The target is a bacterial peptidoglycan-binding domain-containing protein.

Target sequence: AQAPHPKAEPVSLNGAAKPASRDLIAKIQQGLINIAYADVKVDGVAGQQTRNAIRAFEKHYRLPETGEPSEAVLKKLKSIGAL

Starting nanobody, numbered sequentially along the chain: QVQLVESGGGLVQAGGSLRLSCAASGFTISNMNGHWYRQAPGKEREWVAAIRARDGRTHYADSVKGRFTISRDNAKNTVYLQMNSLKPEDTAVYYCNVAEMVDNVIEESYWGQGTQVTVSA

Predicted complex (target, then binder):
């Protein structure tokens, strides 16, 4: 959606600027496996099963149901003890 | 009628043990993952332990590792949580949850109403 940002806009960059890192995705995958929300490889690649499991987790914890790996999802996984 | 009922909670001194049971009626849990969560007053519900239906593999939150054991008995349609070396910090309402996996992702879930565990110093 958006090229109008002059680039690394610090506070707004978070929303759309960069894809989740492989490390972030892998940590999220491990947390979802630990709580038995997913049966996926910890490979740092957000395939459809990973995104579906993220969406299930977001629904349970009443986060916006984006299905996208994010720092918010990782933070929630840590706060509930999954990591 | 479909029901998931926790039992086995109570008051126990620090260092003691309790065994929680989570019995299902009206449906079969043999193909469902089992989970225990807990919630202390004023805190969000935190995950405690999980057991996979497919292979029986278990996982635990770091705060309970080595002290708690999740298990299941499919013949009794029940999931258990053995809690040893209890600490006052373990005081919470403990909730059982069972859920199916569809396409390797959790779906459909049932929750019990919870059982209180209180650990006195």
């Amino acid at each position: 959606a958006q090229a109008p940002h002059p680039k690394a806009e610090p506070v707004s960059l978070n929303g759309a600027a960069k894809p989740a890192s492989r490390d972030l995705i892998a940590k999220i995958q491990q947390g979802l496996i630990n709580i038995a929300y997913a049966d996926v490889k910890v490979d740092g690649v957000a395939g459809q099963q990973t995104r579906n499991a993220i969406r299930a987790f977001e629904k349970h914890y009443r986060l916006p149901e984006t299905g996208e790996p994010s720092e918010a999802v990782l933070k929630k996984l840590k706060s509930i003890g999954a990591l | 009628q479909v029901q998931l009922v926790e039992s086995g909670g109570g008051l126990v001194q620090a260092g003691g043990s309790l065994r929680l049971s989570c019995a299902a009626s009206g449906f079969t849990i043999s193909n469902m993952n089992g989970h225990w969560y807990r919630q202390a007053p004023g805190k969000e519900r935190e995950w405690v332990a999980a057991i996979r239906a497919r292979d029986g593999r278990t996982h635990y939150a770091d705060s309970v590792k080595g002290r708690f054991t999740i298990s299941r008995d499919n013949a009794k349609n029940t999931v258990y949580l053995q809690m040893n070396s209890l600490k006052p910090e373990d005081t919470a309402v403990y909730y059982c949850n069972v859920a199916e996996m569809v396409d390797n992702v959790i779906e459909e879930s049932y929750w019990g109403q919870g059982t209180q565990v209180t650990v006195s110093a």

Every structure and every effect on binding described here was computed, not measured.

## Aspartate at 33

The variant with N to D at position 33, in CDR1, was predicted to be a severely compromised binder. N33 had rested against the target's A36 and hydrogen-bonded to its backbone, whereas the variant could not be placed reliably. Aspartate cannot donate a hydrogen bond as asparagine can, and its charge may have been unwelcome near the target's D39.

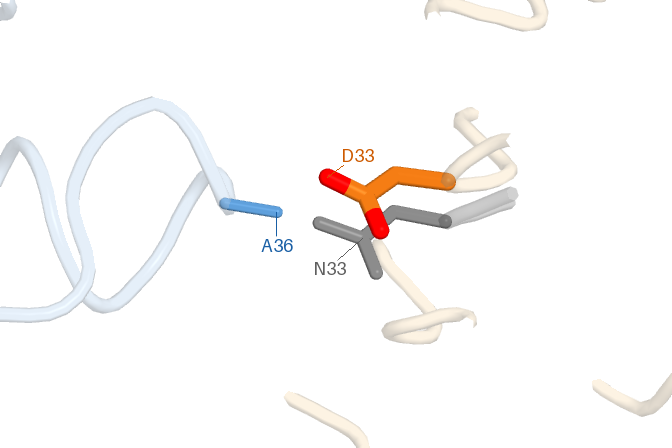
N to D at position 33 beside target A36, with the old side chain in gray, the new one in orange and the target in blue. In every panel, a dashed line is a polar contact in that particular model; the text goes by what most predictions agree on, which may be fewer bonds.

## Proline at 104

The mutation N to P at position 104, in CDR3, gave a far weaker predicted binder than the parent sequence. N104 had lain against the target's D39, joined to it by a hydrogen bond between their backbones. No dependable complex emerged with proline, which lacks a backbone NH and probably disrupted this pairing.

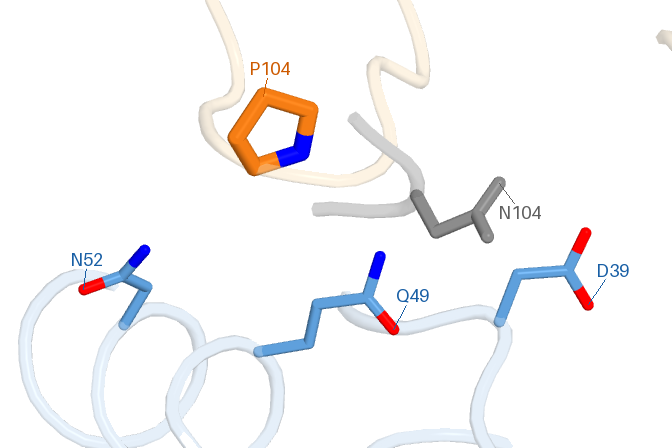
N to P at position 104, overlaid on the parent pose, with target D39, Q49 and N52.

## Lysine at 52

Between the parent sequence and the variant with R to K at position 52, the predictions strongly favored the parent. R52, in CDR2, had formed a salt bridge with the target's D39. Lysine kept the charge, yet left the binding mode uncertain, suggesting that arginine's reach and broad hydrogen-bonding tip mattered too.

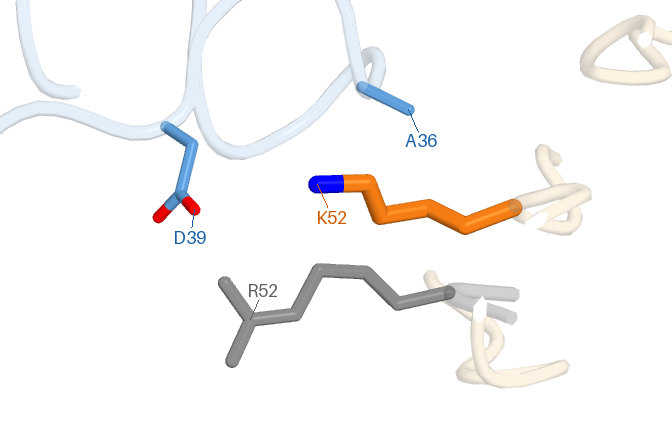
R to K at position 52, with target A36 and D39.

## Serine at 50

When A to S at position 50 was introduced into CDR2, predicted binding improved. Alanine had simply touched the target's I35, while serine hydrogen-bonded to the backbone of neighboring N34. The hydroxyl apparently supplied a polar partner for the target's main chain with little added bulk. This variant became the parent sequence.

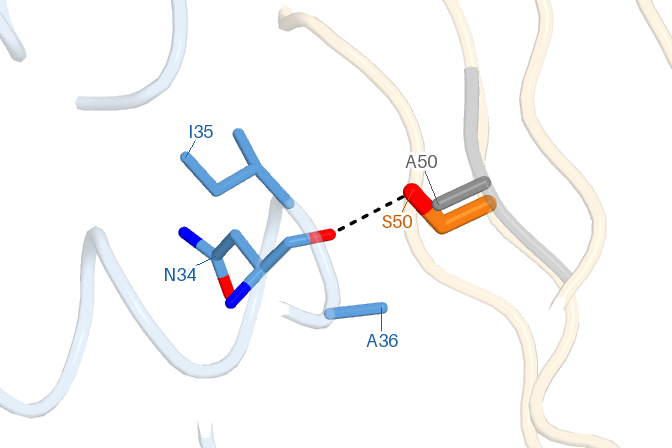
A to S at position 50, with target N34, I35 and A36.

## Leucine at 106

With I to L at position 106, the modelled interaction was greatly weakened. I106, in CDR3, had sat against the target's Y37 and made a backbone hydrogen bond with it. The leucine variant found no convincing placement. Isoleucine branches closer to the backbone and favors an extended chain, which may have supported the pairing.

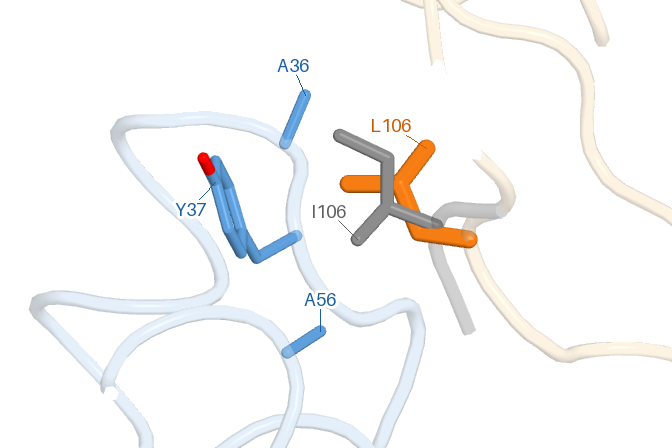
I to L at position 106, overlaid on the parent pose, with target A36, Y37 and A56.

## Tyrosine at 59

The variant carrying H to Y at position 59 was predicted to bind much more poorly. H59, in CDR2, had leaned on the target's N34. The longer tyrosine may not have fitted there, but the variant's pose was too uncertain to establish a cause.

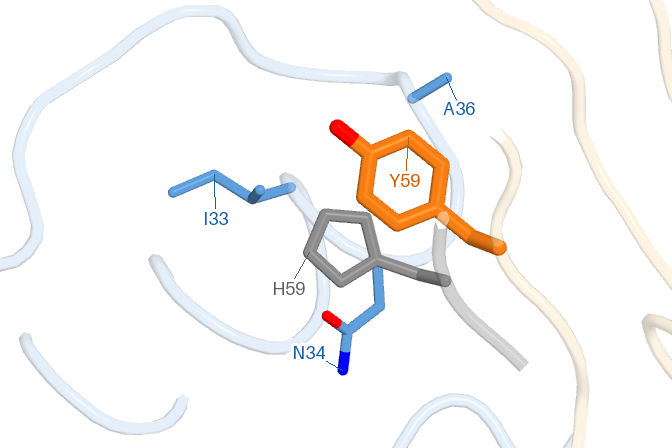
H to Y at position 59, with target I33, N34 and A36.

## Histidine at 50

The mutation S to H at position 50 produced a far weaker binder in the predictions. Serine had hydrogen-bonded to the backbone of the target's N34, while histidine gave no trustworthy complex. Its ring probably could not offer a polar group where the short hydroxyl had.

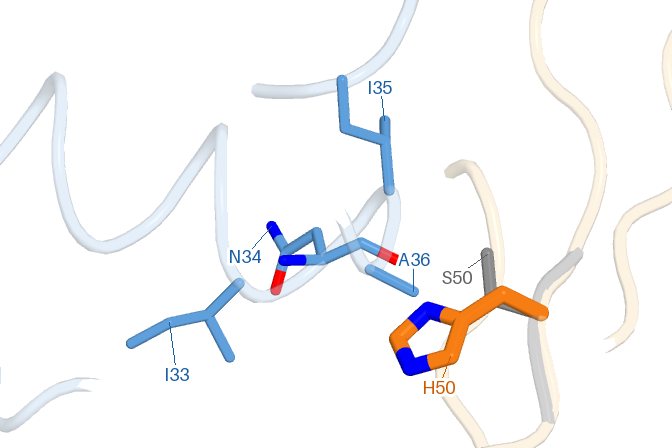
S to H at position 50, overlaid on the parent pose, with target I33, N34, I35 and A36.

## Alanine at 54

Of the parent sequence and the variant with R to A at position 54, the parent was the better predicted binder. R54, in CDR2, had made a salt bridge with the target's D39, whereas alanine made no consistent contact. CDR3 also shifted, with the binder's D103 hydrogen-bonding to target N52 instead of Q49. The missing positive charge beside D39 was the likeliest cost.

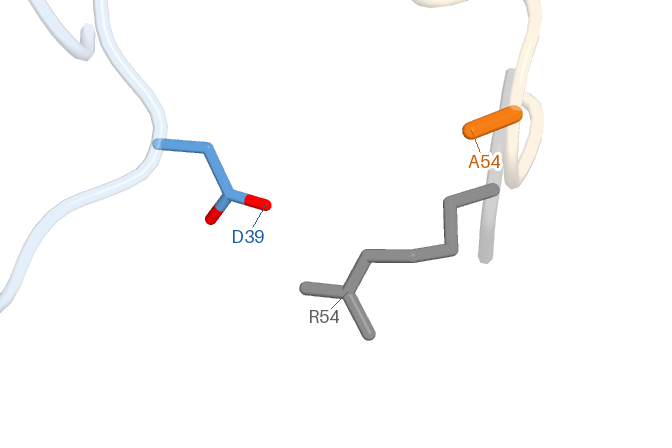
R to A at position 54, with target D39.

## Aspartate at 54

When R to D at position 54 was introduced, predicted binding declined steeply. In place of a salt bridge, a negative charge now sat near the target's D39. The binder's R57 picked up a salt bridge with D39, but its N104 lost the backbone bond to that residue. Repulsion plausibly made this more damaging than simply removing the arginine.

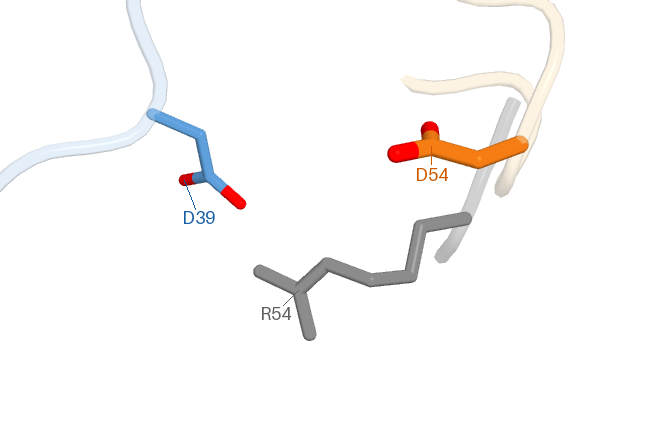
R to D at position 54, with target D39.

## Lysine at 105

With V to K at position 105, in CDR3, the computed interaction was much weaker. Valine had nestled against the target's Q49, N52 and A53, while lysine touched only N52. The binder's N104 also lost its backbone bond to target D39. A flexible, charged side chain seemed poorly suited to covering this uncharged stretch of helix.

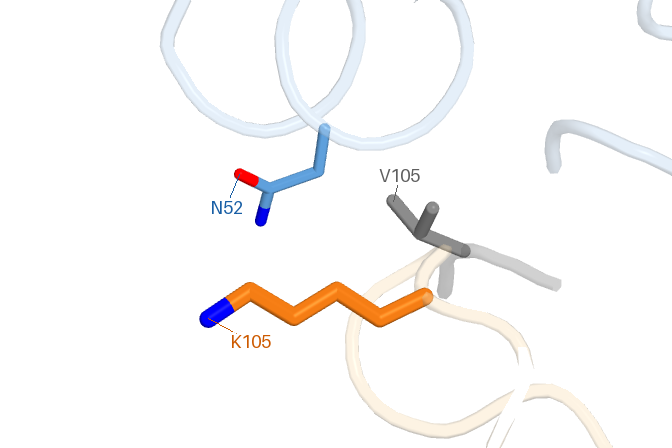
V to K at position 105, with the parent binder overlaid on the new pose, beside target N52.

## Isoleucine at 101

The variant with M to I at position 101 behaved as a badly compromised binder in the modelling. M101, in CDR3, had stretched along the target's Y37, A38 and D39, but isoleucine reached only Y37. The binder's N104 came away from D39 as well. Methionine's long, unbranched chain probably followed this target loop in a way that isoleucine could not.

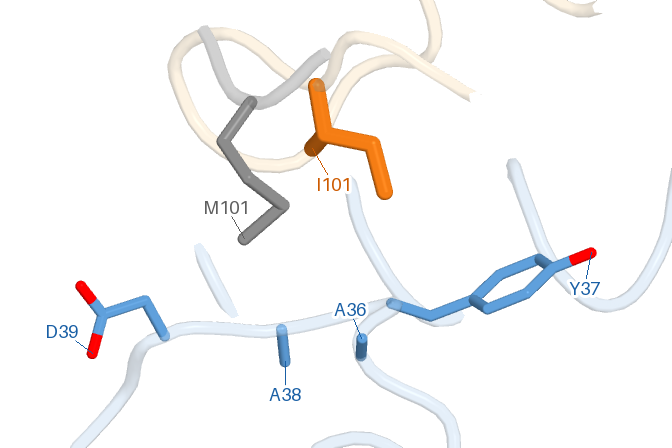
M to I at position 101, with target A36, Y37, A38 and D39.

## Asparagine at 54

The mutation R to N at position 54 made a far weaker predicted binder. Asparagine only grazed the target's D39. The binder's R52 also gave up its own salt bridge with D39, bonding instead to the backbone of target I33 and A38. That knock-on loss may explain why asparagine fared worse than alanine.

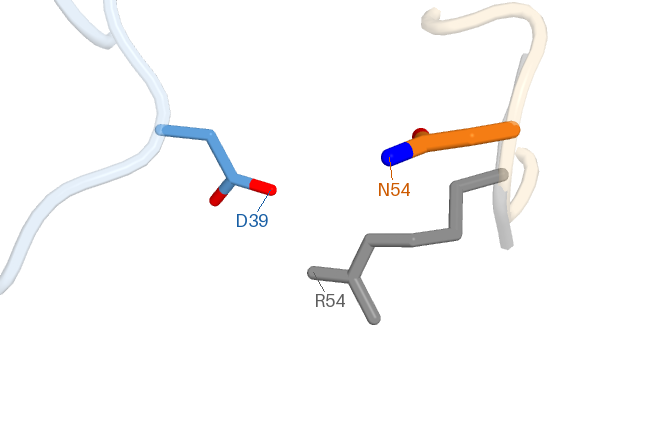
R to N at position 54, with target D39.

## Tyrosine at 33

Between the parent sequence and the variant with N to Y at position 33, the predictions favored the variant by a wide margin. Tyrosine kept asparagine's contact with the target's A36 and added a hydrogen bond to D39, apparently having the length to serve both.

The surroundings rearranged too. On the binder, R57 replaced R54 in bridging to D39, and M101 gained contact with A36. The binder's H35 lost its hydrogen bond to the backbone of target I35, and framework W111 left target H60. This variant became the parent sequence.

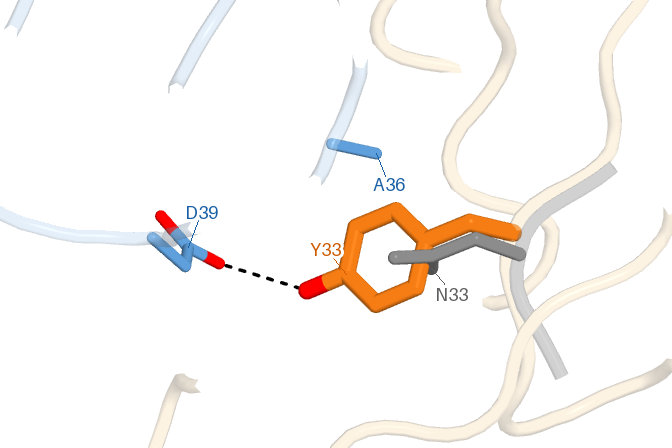
N to Y at position 33, with target A36 and D39.

## Tyrosine at 104

When N to Y at position 104 was introduced, predicted binding fell sharply. Tyrosine touched the target's D39 and Q49, but the backbone bond to D39 disappeared, as did the salt bridge from the binder's R57. Together with the proline result, this suggested that backbone pairing counted for more here than extra side-chain contact.

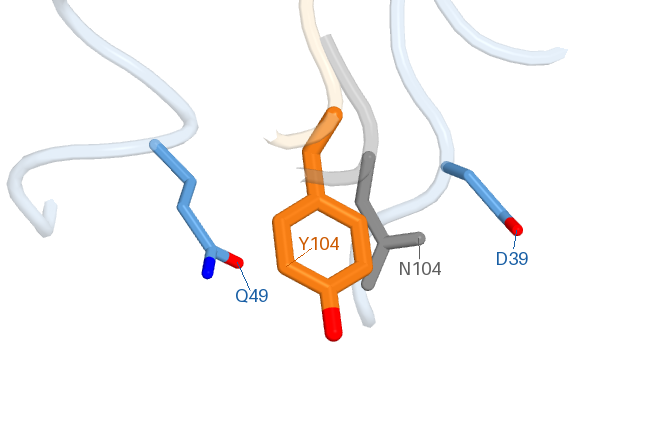
N to Y at position 104, with target D39 and Q49.

## Histidine at 33

With Y to H at position 33, the modelled interaction was substantially weakened. Histidine still touched the target's A36 but made no hydrogen bond to D39, and the binder's R57 lost its salt bridge there. The shorter ring presumably could not span the distance that tyrosine had.

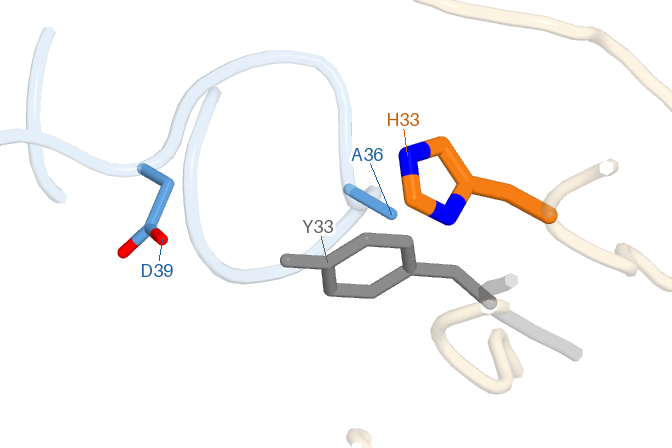
Y to H at position 33, with target A36 and D39.

## Arginine at 33

The variant with Y to R at position 33 was predicted to be a much poorer binder. Arginine kept contact with the target's A36 and replaced the hydrogen bond to D39 with a salt bridge. However, the binder's R57 and M101 both lost their hold on D39. The new arginine may have competed with existing partners instead of adding to them.

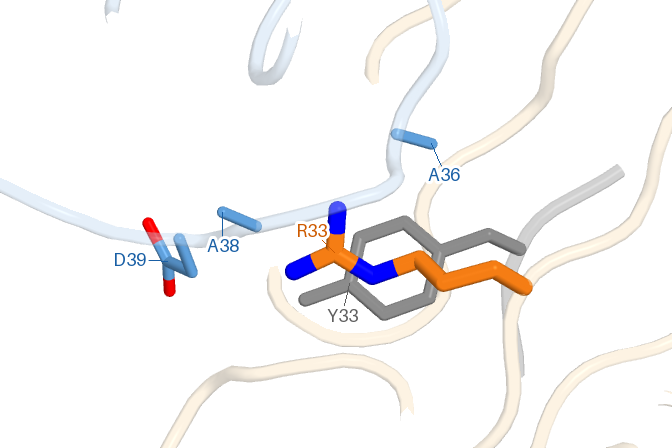
Y to R at position 33, with target A36, A38 and D39.

## Leucine at 35

The mutation H to L at position 35, in CDR1, gave a stronger predicted binder. Both side chains lay against the target's I35 and A36. With histidine's hydrogen bond already gone, a nonpolar residue probably suited these nonpolar neighbors better. The binder's Y33 also settled against target D39, and its W47 gained a hydrogen bond to the backbone of target N34. This variant became the parent sequence.

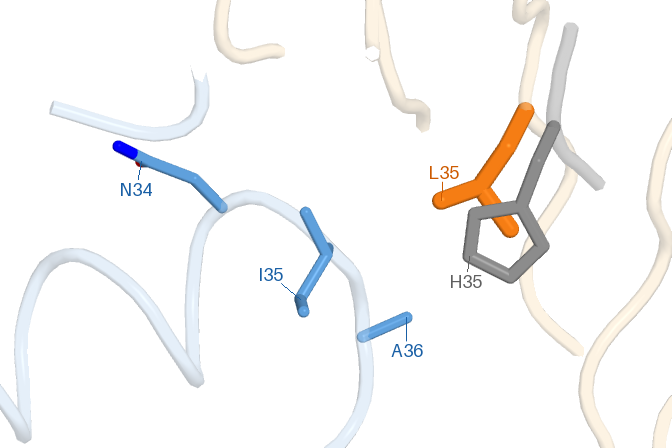
H to L at position 35, with target N34, I35 and A36.

## Tyrosine at 50

Of the parent sequence and the variant with S to Y at position 50, the parent was expected to bind better. Tyrosine found room against the target's I33, N34 and A36, but serine's hydrogen bond was lost and the binder's H59 no longer touched N34. The broader contact apparently did not repay those losses.

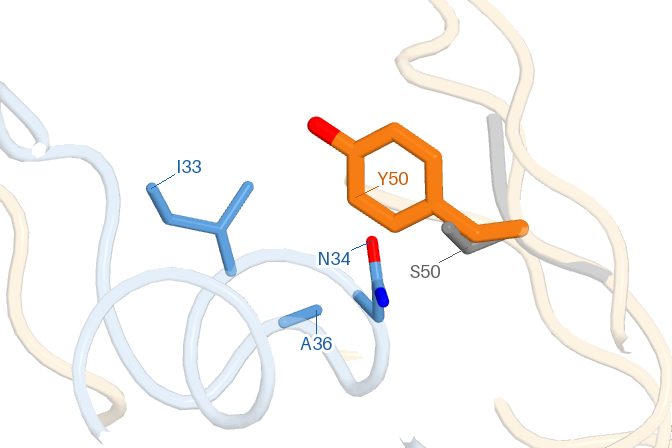
S to Y at position 50, with target I33, N34 and A36.

## Tyrosine at 105

When V to Y at position 105 was introduced, predicted binding held about steady. Tyrosine covered the target's Q49, N52 and A53, just as valine had. Set beside the lysine result, this suggested that covering the patch mattered more than side-chain size. The parent sequence kept its valine.

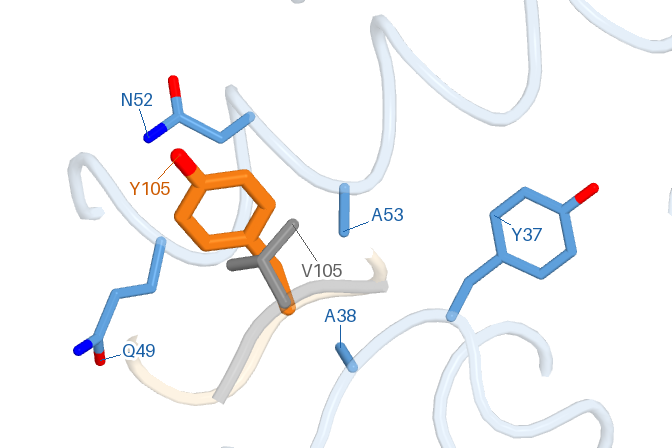
V to Y at position 105, with target Y37, A38, Q49, N52 and A53.

## What the target wants

The best design carried three mutations: A to S at position 50, N to Y at position 33 and H to L at position 35. It had a confidently modelled interface and was predicted to bind far better than the starting nanobody.

Final sequence: QVQLVESGGGLVQAGGSLRLSCAASGFTISNMYGLWYRQAPGKEREWVASIRARDGRTHYADSVKGRFTISRDNAKNTVYLQMNSLKPEDTAVYYCNVAEMVDNVIEESYWGQGTQVTVSA

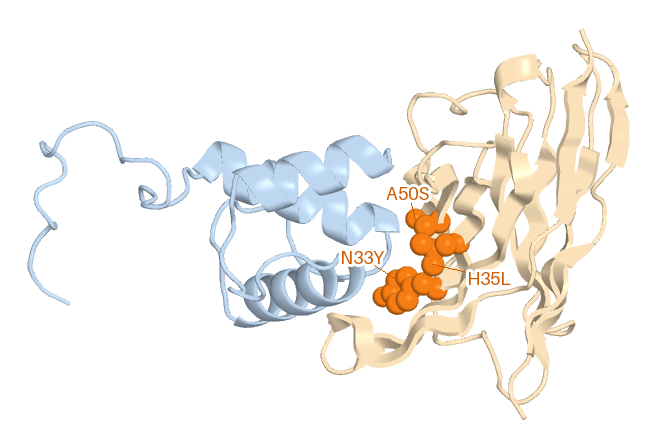
The final complex, with the target in pale blue, the binder in pale orange and the mutated side chains as orange spheres.

The predictions favored a binder built around the target's N34 to D39 stretch. D39 took salt bridges from the binder's R52 and R57 and a hydrogen bond from its Y33. The nonpolar target residues I35 and A36 suited leucine at binder position 35, while target N34 suited a small hydroxyl at 50 and histidine at 59.

In CDR3, the predictions favored flexible methionine at 101, with N104 and I106 pairing backbone to backbone with the target's D39 and Y37. Position 105 accepted valine or tyrosine against the neighboring helix. The framework also contributed, though it was never varied: the binder's E44 formed a salt bridge with target K76, and its E46 and W47 met target I80.

The changes to avoid, by these predictions, were negative charge near the target's D39, an arginine competing at binder position 33, rings at 50, lysine at 105 and anything that broke the CDR3 backbone pairing. R54 was also best left in place, although it was tested only while it still bridged to D39. Even conservative swaps at 52, 101 and 106 carried large predicted costs, suggesting that this target asks for the right shape as well as the right chemistry.